# Antibody Fv variants against bacterial RNA-binding protein S4

The target is bacterial RNA-binding protein S4: MEIIEFELKDEYIELNKLLKFTGVCDTGGDAKMSIDQGLVKYNNQVETQRRKKVRKGDTIQFQQYQIEIR

The starting Fv, with its heavy chain (HC) and light chain (LC) each numbered sequentially: VH: EVQLVESGGGLVQPGGSLRLSCAASGFKFEYSKMNWVRQAPGKGLEWVGEIKTKVFNYTTHYAESVKGRFTISRDDSKNSLYLQMNSLKTEDTAVYYCARLGGGIGPSKDSEPTKSPWGQGTTVTVSS VL: DIVMTQTPLSLSVTPGQPASISCKSSQSVVDDDGFTYLNWVLQKPGQSPQRLIYEVSNRASGVPDRFSGSGSGTDFTLKISRVEAEDVGVYYCMQDLSPTTFGQGTKLEIK

Folding the sequences together gives this model.
Amino acid sequence: MEIIEFELKDEYIELNKLLKFTGVCDTGGDAKMSIDQGLVKYNNQVETQRRKKVRKGDTIQFQQYQIEIR
Amino acid sequence: EVQLVESGGGLVQPGGSLRLSCAASGFKFEYSKMNWVRQAPGKGLEWVGEIKTKVFNYTTHYAESVKGRFTISRDDSKNSLYLQMNSLKTEDTAVYYCARLGGGIGPSKDSEPTKSPWGQGTTVTVSS
Amino acid sequence: DIVMTQTPLSLSVTPGQPASISCKSSQSVVDDDGFTYLNWVLQKPGQSPQRLIYEVSNRASGVPDRFSGSGSGTDFTLKISRVEAEDVGVYYCMQDLSPTTFGQGTKLEIK
């Protein structure tokens, strides 16, 4: 797993926006499709909600990346 | 070190064919959408097309100017991107770059997802 | 396709002076998810292009803070607060909403 640390400036960020914003997905369409297809884990659980609210302390896994929210 | 190296350029007559290659290293090629971009002599940059990853079924998209004549493919086991060019025209004369155009702004400035490499380019000349 | 129009197409600037480049898109480059798909790319003489700014205002790794981007919707601006000799080259705005398109380029030269 390659670790990406993301500094959250607001209360939360939506999962689809996080994947694009960190660059693990190249486009918003790719992020939405990856979530829909069950390719993304939110706190070790498959997440299919595109707009899942992601908060400090959460962990996102996609492909070889792990995004740690701080 | 992240690198993209194009090859296969050369001189070809109108109506001819040419196949370009791009060798990638230093990043997770199989997880990256890849692009071809060209630059005609003395002109600006023109996007040629893209190819998505395996999870998106290697879907391709092309600029209208090349649609039906050019085919992008990839071999993830060889970290290689290809451009098959058929029915070449004089207006296809350009330097051709392979590039990863995506990437984000995550807190790690050196992370692989935030890098957007371009190759050095390979020259294609279409003339009689 | 979204047409990207840059002005001016050429700039000649005295070192230490500011520079400003405008980029206008023929339609919005903002997607329904709120992201603005507007980037700036620099091609220095004899070099391959490199990313300068992404998502309007974010500097790529290693880009000095004298470079700044701004704008929204269809109107975007790249500014260099104090031009230096190493800033010479051709600056392109680029949108990657779909399909990717580039502006015509703005050539920056030192006077």

All structures here are modelled, so every effect on binding is a prediction rather than a measurement.

## Step 1: HC Arg100→Lys / LC Phe35→Ala

This variant shows reduced predicted binding relative to the starting Fv, our first reference. LC Phe35, in CDR-L1, lies against target Lys17, Lys20 and Phe21, whereas HC Arg100 only grazes target Gly23. Losing the ring is the likelier cause, but the mutations come together and the variant cannot be placed reliably.

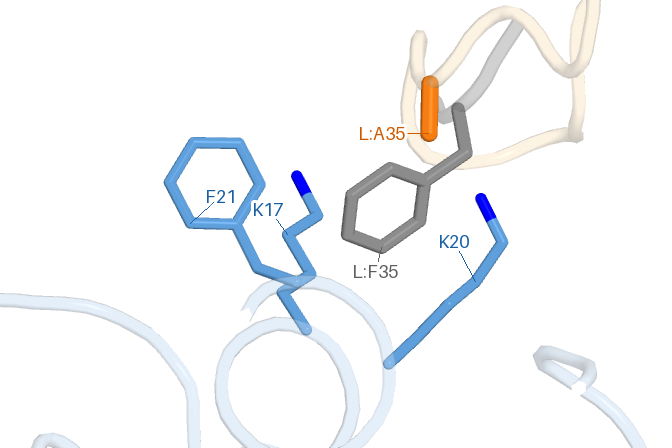
LC Phe35→Ala superposed on the reference pose, with the old side chain gray, the new one orange, and target Lys17, Lys20 and Phe21 blue. Only one of the repeated predictions is pictured each time, with dashes for its possible hydrogen bonds; only those that persist from model to model count as bonds in the text.

## Step 2: HC Tyr31→His / HC Pro113→His / LC Phe35→Thr

The binder with these mutations is predicted to underperform the reference. HC Tyr31 normally rests on target Gln63 and Gln64, and HC Pro113 on target Gly23 and Tyr65. Counting LC Phe35, three packing residues become more polar at once. That plausibly costs hydrophobic contact, though there is no trustworthy pose to check.

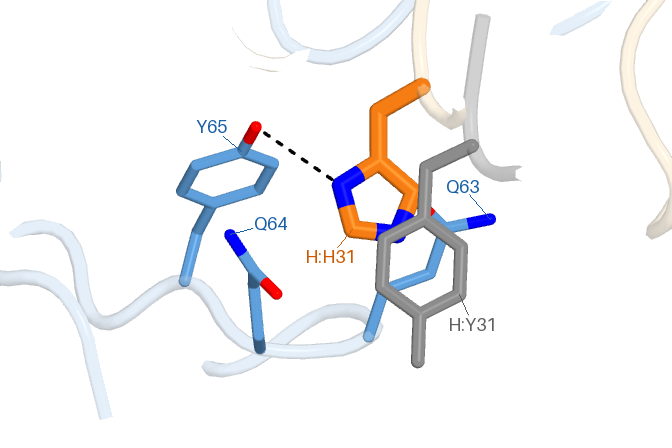
HC Tyr31→His beside target Gln63, Gln64 and Tyr65.

## Step 3: HC Tyr31→Val / HC Gly104→Leu / LC Phe35→Pro

Against the target, this combination makes for a far worse predicted binder. Two contacting rings disappear, and proline may distort CDR-L1. HC Gly104 skims target residues 20–23, where a leucine may not fit. With no dependable model of the complex, these remain inferences.

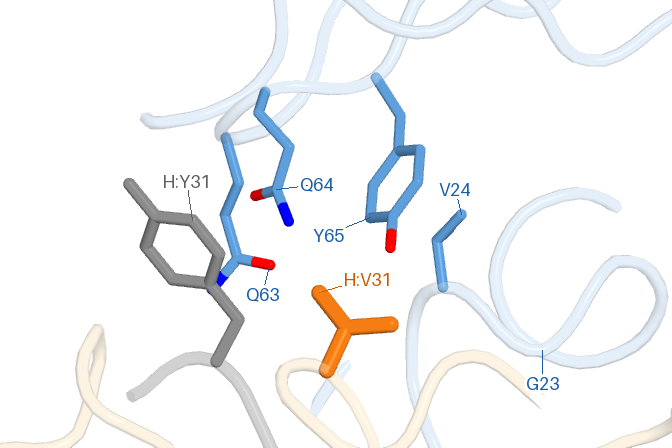
HC Tyr31→Val with target Gly23, Val24, Gln63, Gln64 and Tyr65.

## Step 4: HC Pro113→Leu

In predicted binding, the HC Pro113→Leu variant is improved. The CDR-H3 proline sits on target Gly23 and Tyr65; leucine keeps Tyr65 and reaches Ile4 and Val24. HC Pro107 also picks up target Ile4, while HC Lys33 stops packing against target Asp26. The longer aliphatic side chain seems to fill this hydrophobic patch better, and the variant becomes the reference.

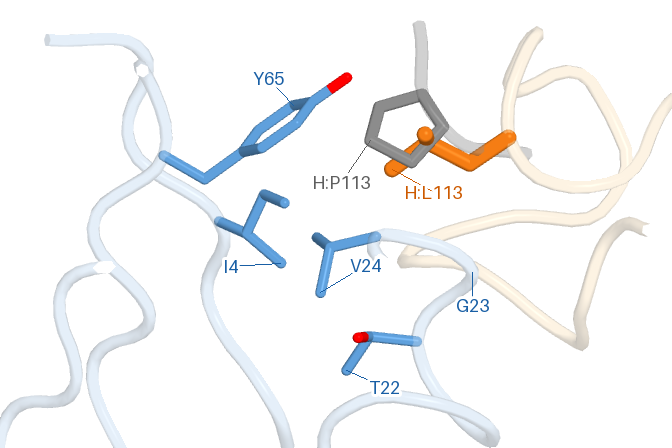
HC Pro113→Leu among target Ile4, Thr22, Gly23, Val24 and Tyr65.

## Step 5: HC Val55→Ile / HC Gly102→Ala

Evaluated computationally, this pair hurts binding. HC Ile55 keeps valine's contact with target Leu39 and adds Phe62, and HC Ala102 settles against target Asp26. However, the HC Gly103 backbone loses its hydrogen bond to target Lys20, LC Asp31 its salt bridge to target Lys32, and LC Tyr37 its packing against target Gly28. The added bulk may shift how the Fv sits.

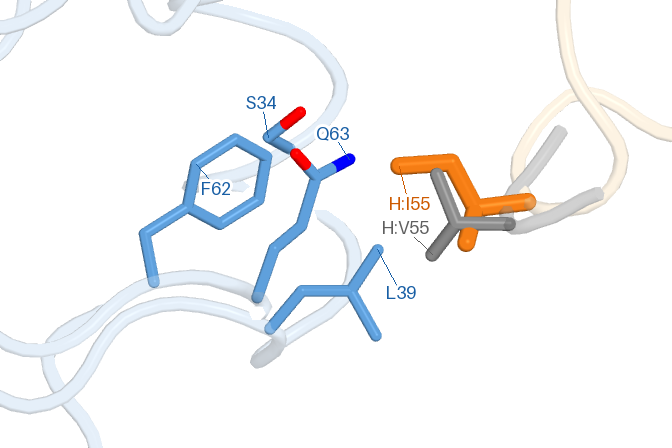
HC Val55→Ile near target Ser34, Leu39, Phe62 and Gln63.

## Step 6: HC Phe56→His

With HC Phe56→His, predicted binding weakens. Either ring at this CDR-H2 position lies against target Asp30 and Met33, and histidine adds a hydrogen bond to Ser34. In this background, that bond may not repay the cost of burying a more polar ring against methionine.

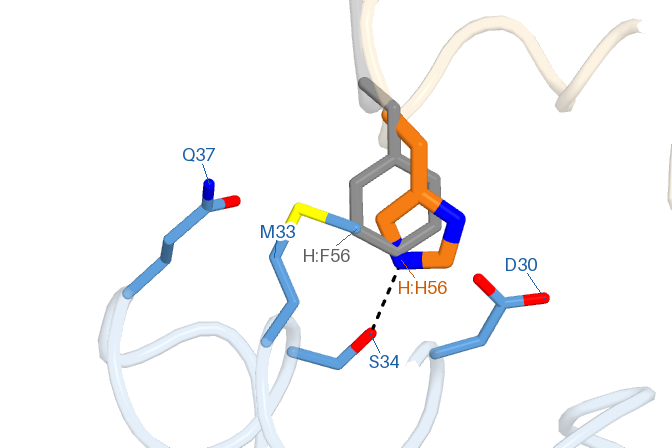
HC Phe56→His beside target Asp30, Met33, Ser34 and Gln37.

## Step 7: HC Ile105→Arg

The HC Ile105→Arg variant shows reduced binding in the model. Arginine preserves both the packing and the main-chain hydrogen bond that isoleucine makes with target Phe21. Nearby, though, HC Gly103 loses its backbone bond to target Lys20, suggesting an unfavorable adjustment of CDR-H3 in this setting.

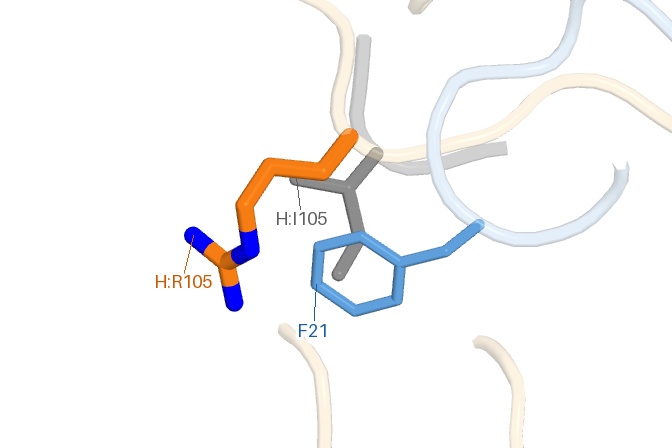
HC Ile105→Arg next to target Phe21.

## Step 8: HC Tyr31→Leu / HC Phe56→His / LC Asp33→Leu

The binder with these mutations is predicted to outbind the reference, and replaces it. HC Leu31 retains target Gln63 and Gln64 and adds Tyr65, while HC His56 again bonds to target Ser34. LC Asp33 had a hydrogen bond to target Asn16 and a salt bridge to Lys32; leucine instead nestles against Asn16, Lys17 and Gly28.

Elsewhere, too, packing grows as polar links go. HC Val55 meets target Gln63 and LC Tyr37 meets target Lys20, while HC Gly106 loses its backbone bond to target Thr22 and LC Asp31 its bridge to target Lys32. Since HC His56 alone is unfavorable, one or both leucines probably contribute, but neither is isolated.

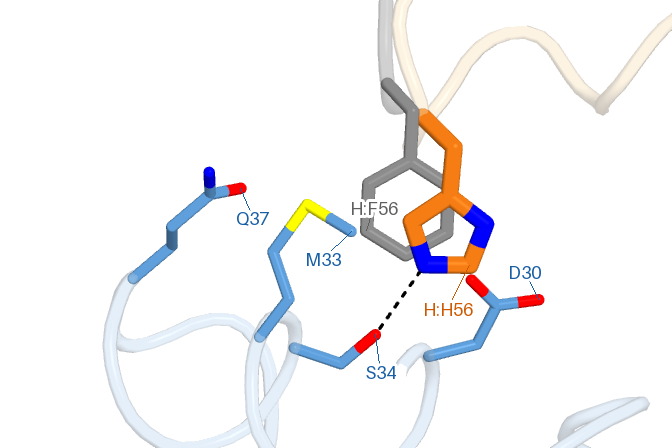
HC Phe56→His in the triple variant, with target Asp30, Met33, Ser34 and Gln37.

## Step 9: HC Glu30→Gln

Against the target, HC Glu30→Gln makes for an essentially unchanged predicted binder. Both side chains merely brush target Gln64, so the charge seems to matter little. LC Leu33 slips off target Lys17 without evident cost, and the reference stays.

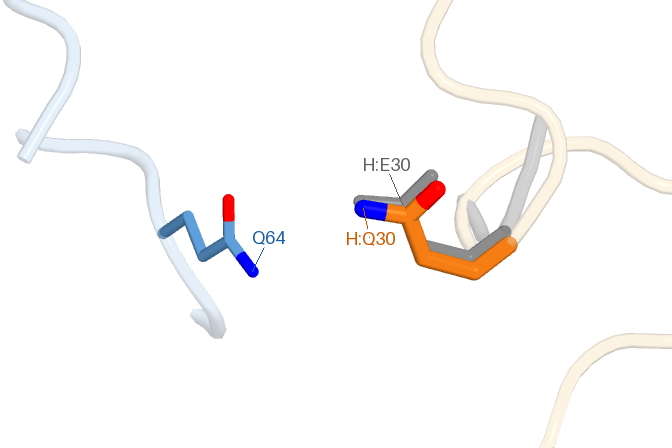
HC Glu30→Gln near target Gln64.

## Step 10: HC His56→Phe / HC Gly103→Ser / HC Ile105→Lys

Binding-wise, this variant is predicted to be about the same, and it is not kept. HC Phe56 holds target Asp30 and Met33 but lacks the Ser34 bond. HC Ser103 and Lys105 lose the backbone bonds to target Lys20 and Phe21, respectively. The restored phenyl ring might compensate, but the contacts alone do not explain the tie.

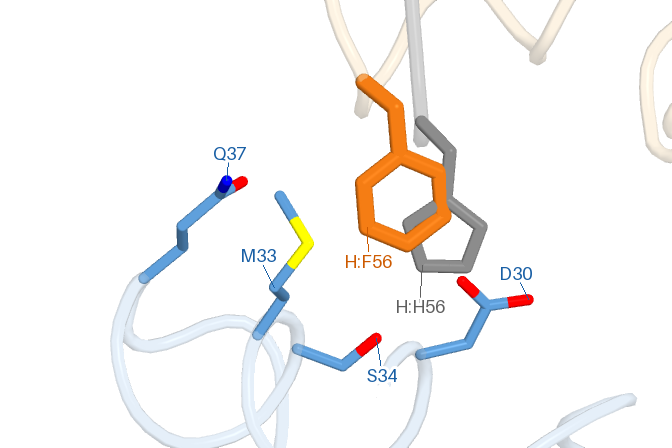
HC His56→Phe beside target Asp30, Met33, Ser34 and Gln37.

## Step 11: HC Lys28→Thr / HC Gly106→Ser / LC Leu33→Asp

When modelled, this set hurts binding. HC Thr28 forfeits a salt bridge to target Glu2, HC Ser106 a backbone bond to target Phe21, and LC Asp33 the leucine's packing against target Asn16, Lys17 and Gly28. LC Phe35 and Tyr37 also lose some packing. LC Asp31 regains its bridge to target Lys32 and LC Asp32 bonds to target Arg51, apparently without making up the difference.

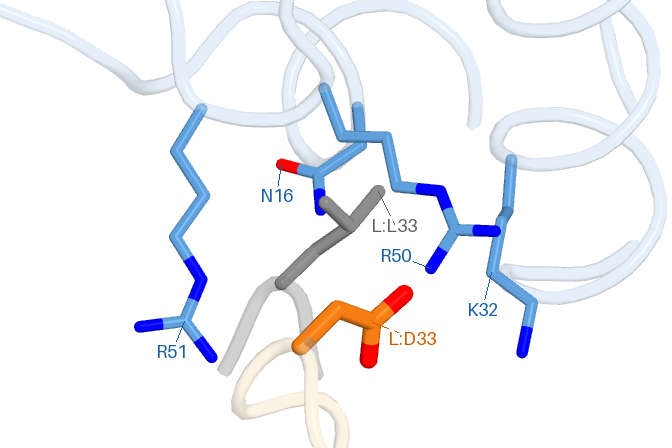
LC Leu33→Asp, with the previous binder superposed on the new pose, near target Asn16, Lys32, Arg50 and Arg51.

## Step 12: HC Pro107→Lys / LC Asp31→Tyr

With this pair, predicted binding weakens sharply, and no reliable pose emerges. In the reference, HC Pro107 leans on target Ile4, while LC Asp31 hardly reaches target Gly28. Lysine could loosen CDR-H3 and put charge on a nonpolar spot, or tyrosine could crowd CDR-L1; the two cannot be separated.

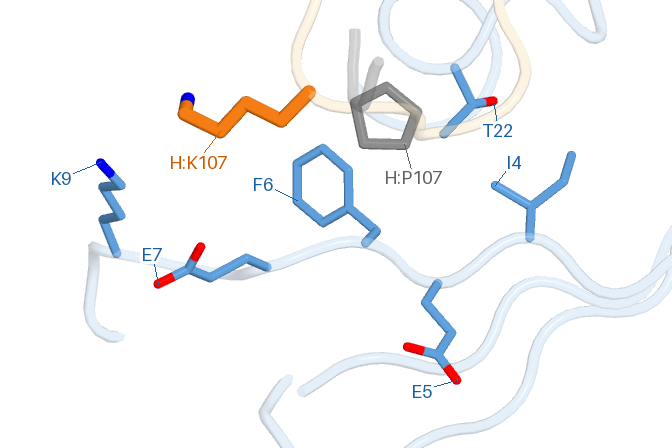
HC Pro107→Lys with target Ile4, Glu5, Phe6, Glu7, Lys9 and Thr22.

## Step 13: HC His56→Tyr / HC Gly104→Ala / HC Leu113→Ala

This variant shows reduced computed binding. HC Tyr56 keeps histidine's contacts and adds a bond to the target Asp30 backbone, and HC Ala104 makes only glancing contact, as glycine does. HC Ala113, however, loses target Ile4 and Tyr65, and HC Ile105 no longer packs against target Phe21. Given step 4, shortening the leucine is the leading suspect.

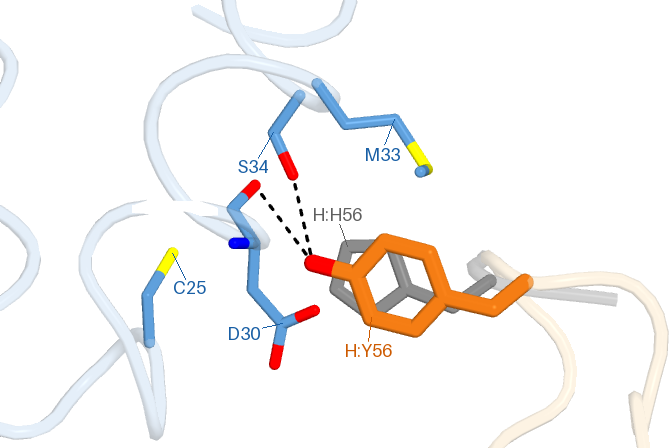
HC His56→Tyr among target Cys25, Asp30, Met33 and Ser34.

## Step 14: HC Thr53→Met / HC Ile105→Arg

The binder with this pair is expected to outbind the reference, and takes its place. HC Thr53 grazes target Gln63, whereas methionine makes no persistent contact. HC Arg105 still lies on target Phe21, but loses the backbone bond and approaches the like-charged target Lys20. HC Glu112 gains hydrogen bonds to target Gln64 and Tyr65, and HC Leu113 trades target Ile4 for Gly23.

Arginine alone is unfavorable in step 7, so the methionine or the mutations kept from step 8 presumably change the balance. The new HC Glu112 bonds may help; contacts at the mutated sites do not explain the gain.

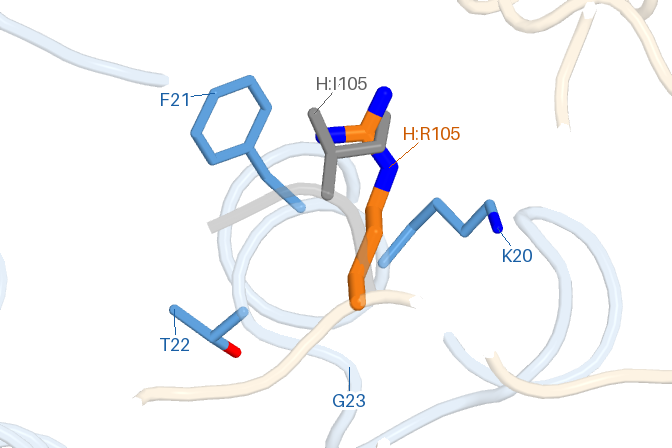
HC Ile105→Arg alongside target Lys20, Phe21, Thr22 and Gly23.

## Step 15: HC Glu112→Asn / LC Tyr37→Gln

Against the target, these mutations make for a far worse predicted binder. HC Asn112 removes a negative charge near target Glu2 but loses the bonds to target Gln64 and Tyr65. LC Gln37 loses tyrosine's packing against target Lys20 and Thr27 and its bond to the Gly28 backbone. Both chains seem to give up an anchor at once.

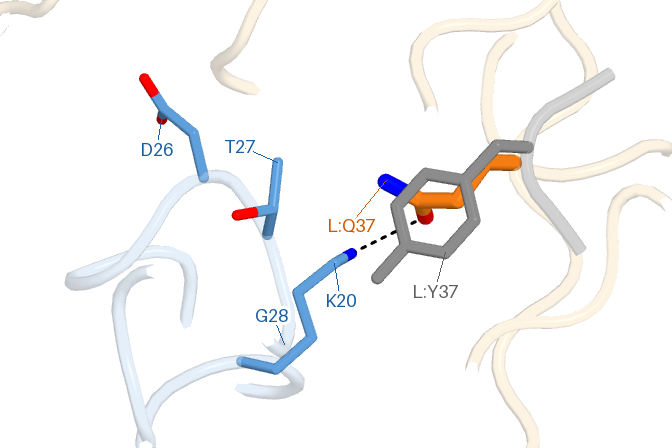
LC Tyr37→Gln with target Lys20, Asp26, Thr27 and Gly28.

## The resulting design

The best design is that of step 14, predicted to bind far better than the start. It carries HC Tyr31→Leu / HC Thr53→Met / HC Phe56→His / HC Ile105→Arg / HC Pro113→Leu / LC Asp33→Leu.

Its sequence: VH: EVQLVESGGGLVQPGGSLRLSCAASGFKFELSKMNWVRQAPGKGLEWVGEIKMKVHNYTTHYAESVKGRFTISRDDSKNSLYLQMNSLKTEDTAVYYCARLGGGRGPSKDSELTKSPWGQGTTVTVSS VL: DIVMTQTPLSLSVTPGQPASISCKSSQSVVDDLGFTYLNWVLQKPGQSPQRLIYEVSNRASGVPDRFSGSGSGTDFTLKISRVEAEDVGVYYCMQDLSPTTFGQGTKLEIK

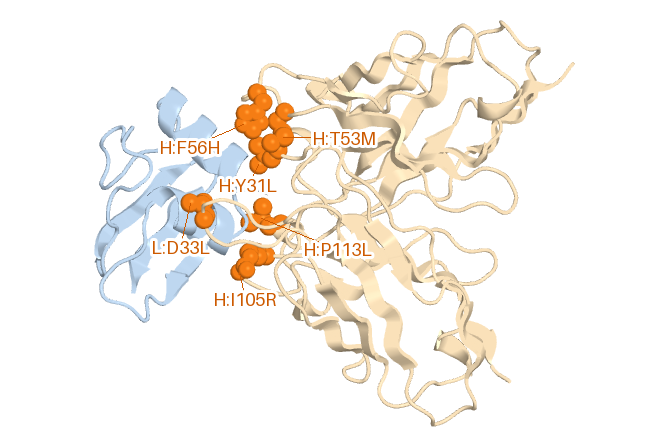
The final complex, with the target pale blue, the binder pale orange, and side chains that differ from the start as orange spheres.

## What this target wants

The predictions favor nonpolar packing around target Ile4, Val24 and Tyr65. Leucine at HC 113 has the clearest support, flanked by HC Pro107 and HC Leu31, with HC Glu112 hydrogen-bonding to target Gln64 and Tyr65. Along the target helix bearing Asn16, Lys20 and Phe21, they favor aromatics at LC 35 and 37 and, less certainly, leucine at LC 33. A ring at HC 56 covers target Asp30 and Met33. Salt bridges complete the modelled interface: HC Arg100 to target Asp26, LC Asp32 to target Lys32, and LC Glu55 to target Lys20.

The predictions disfavor removing the LC aromatics, shortening HC Leu113, or replacing HC Pro107 or Glu112, and no variant that enlarges a CDR-H3 glycine improves, though all this rests on combined mutations. HC His56 and Arg105 each weaken predicted binding alone yet appear in improved combinations, so they are best carried over together with their accompanying mutations.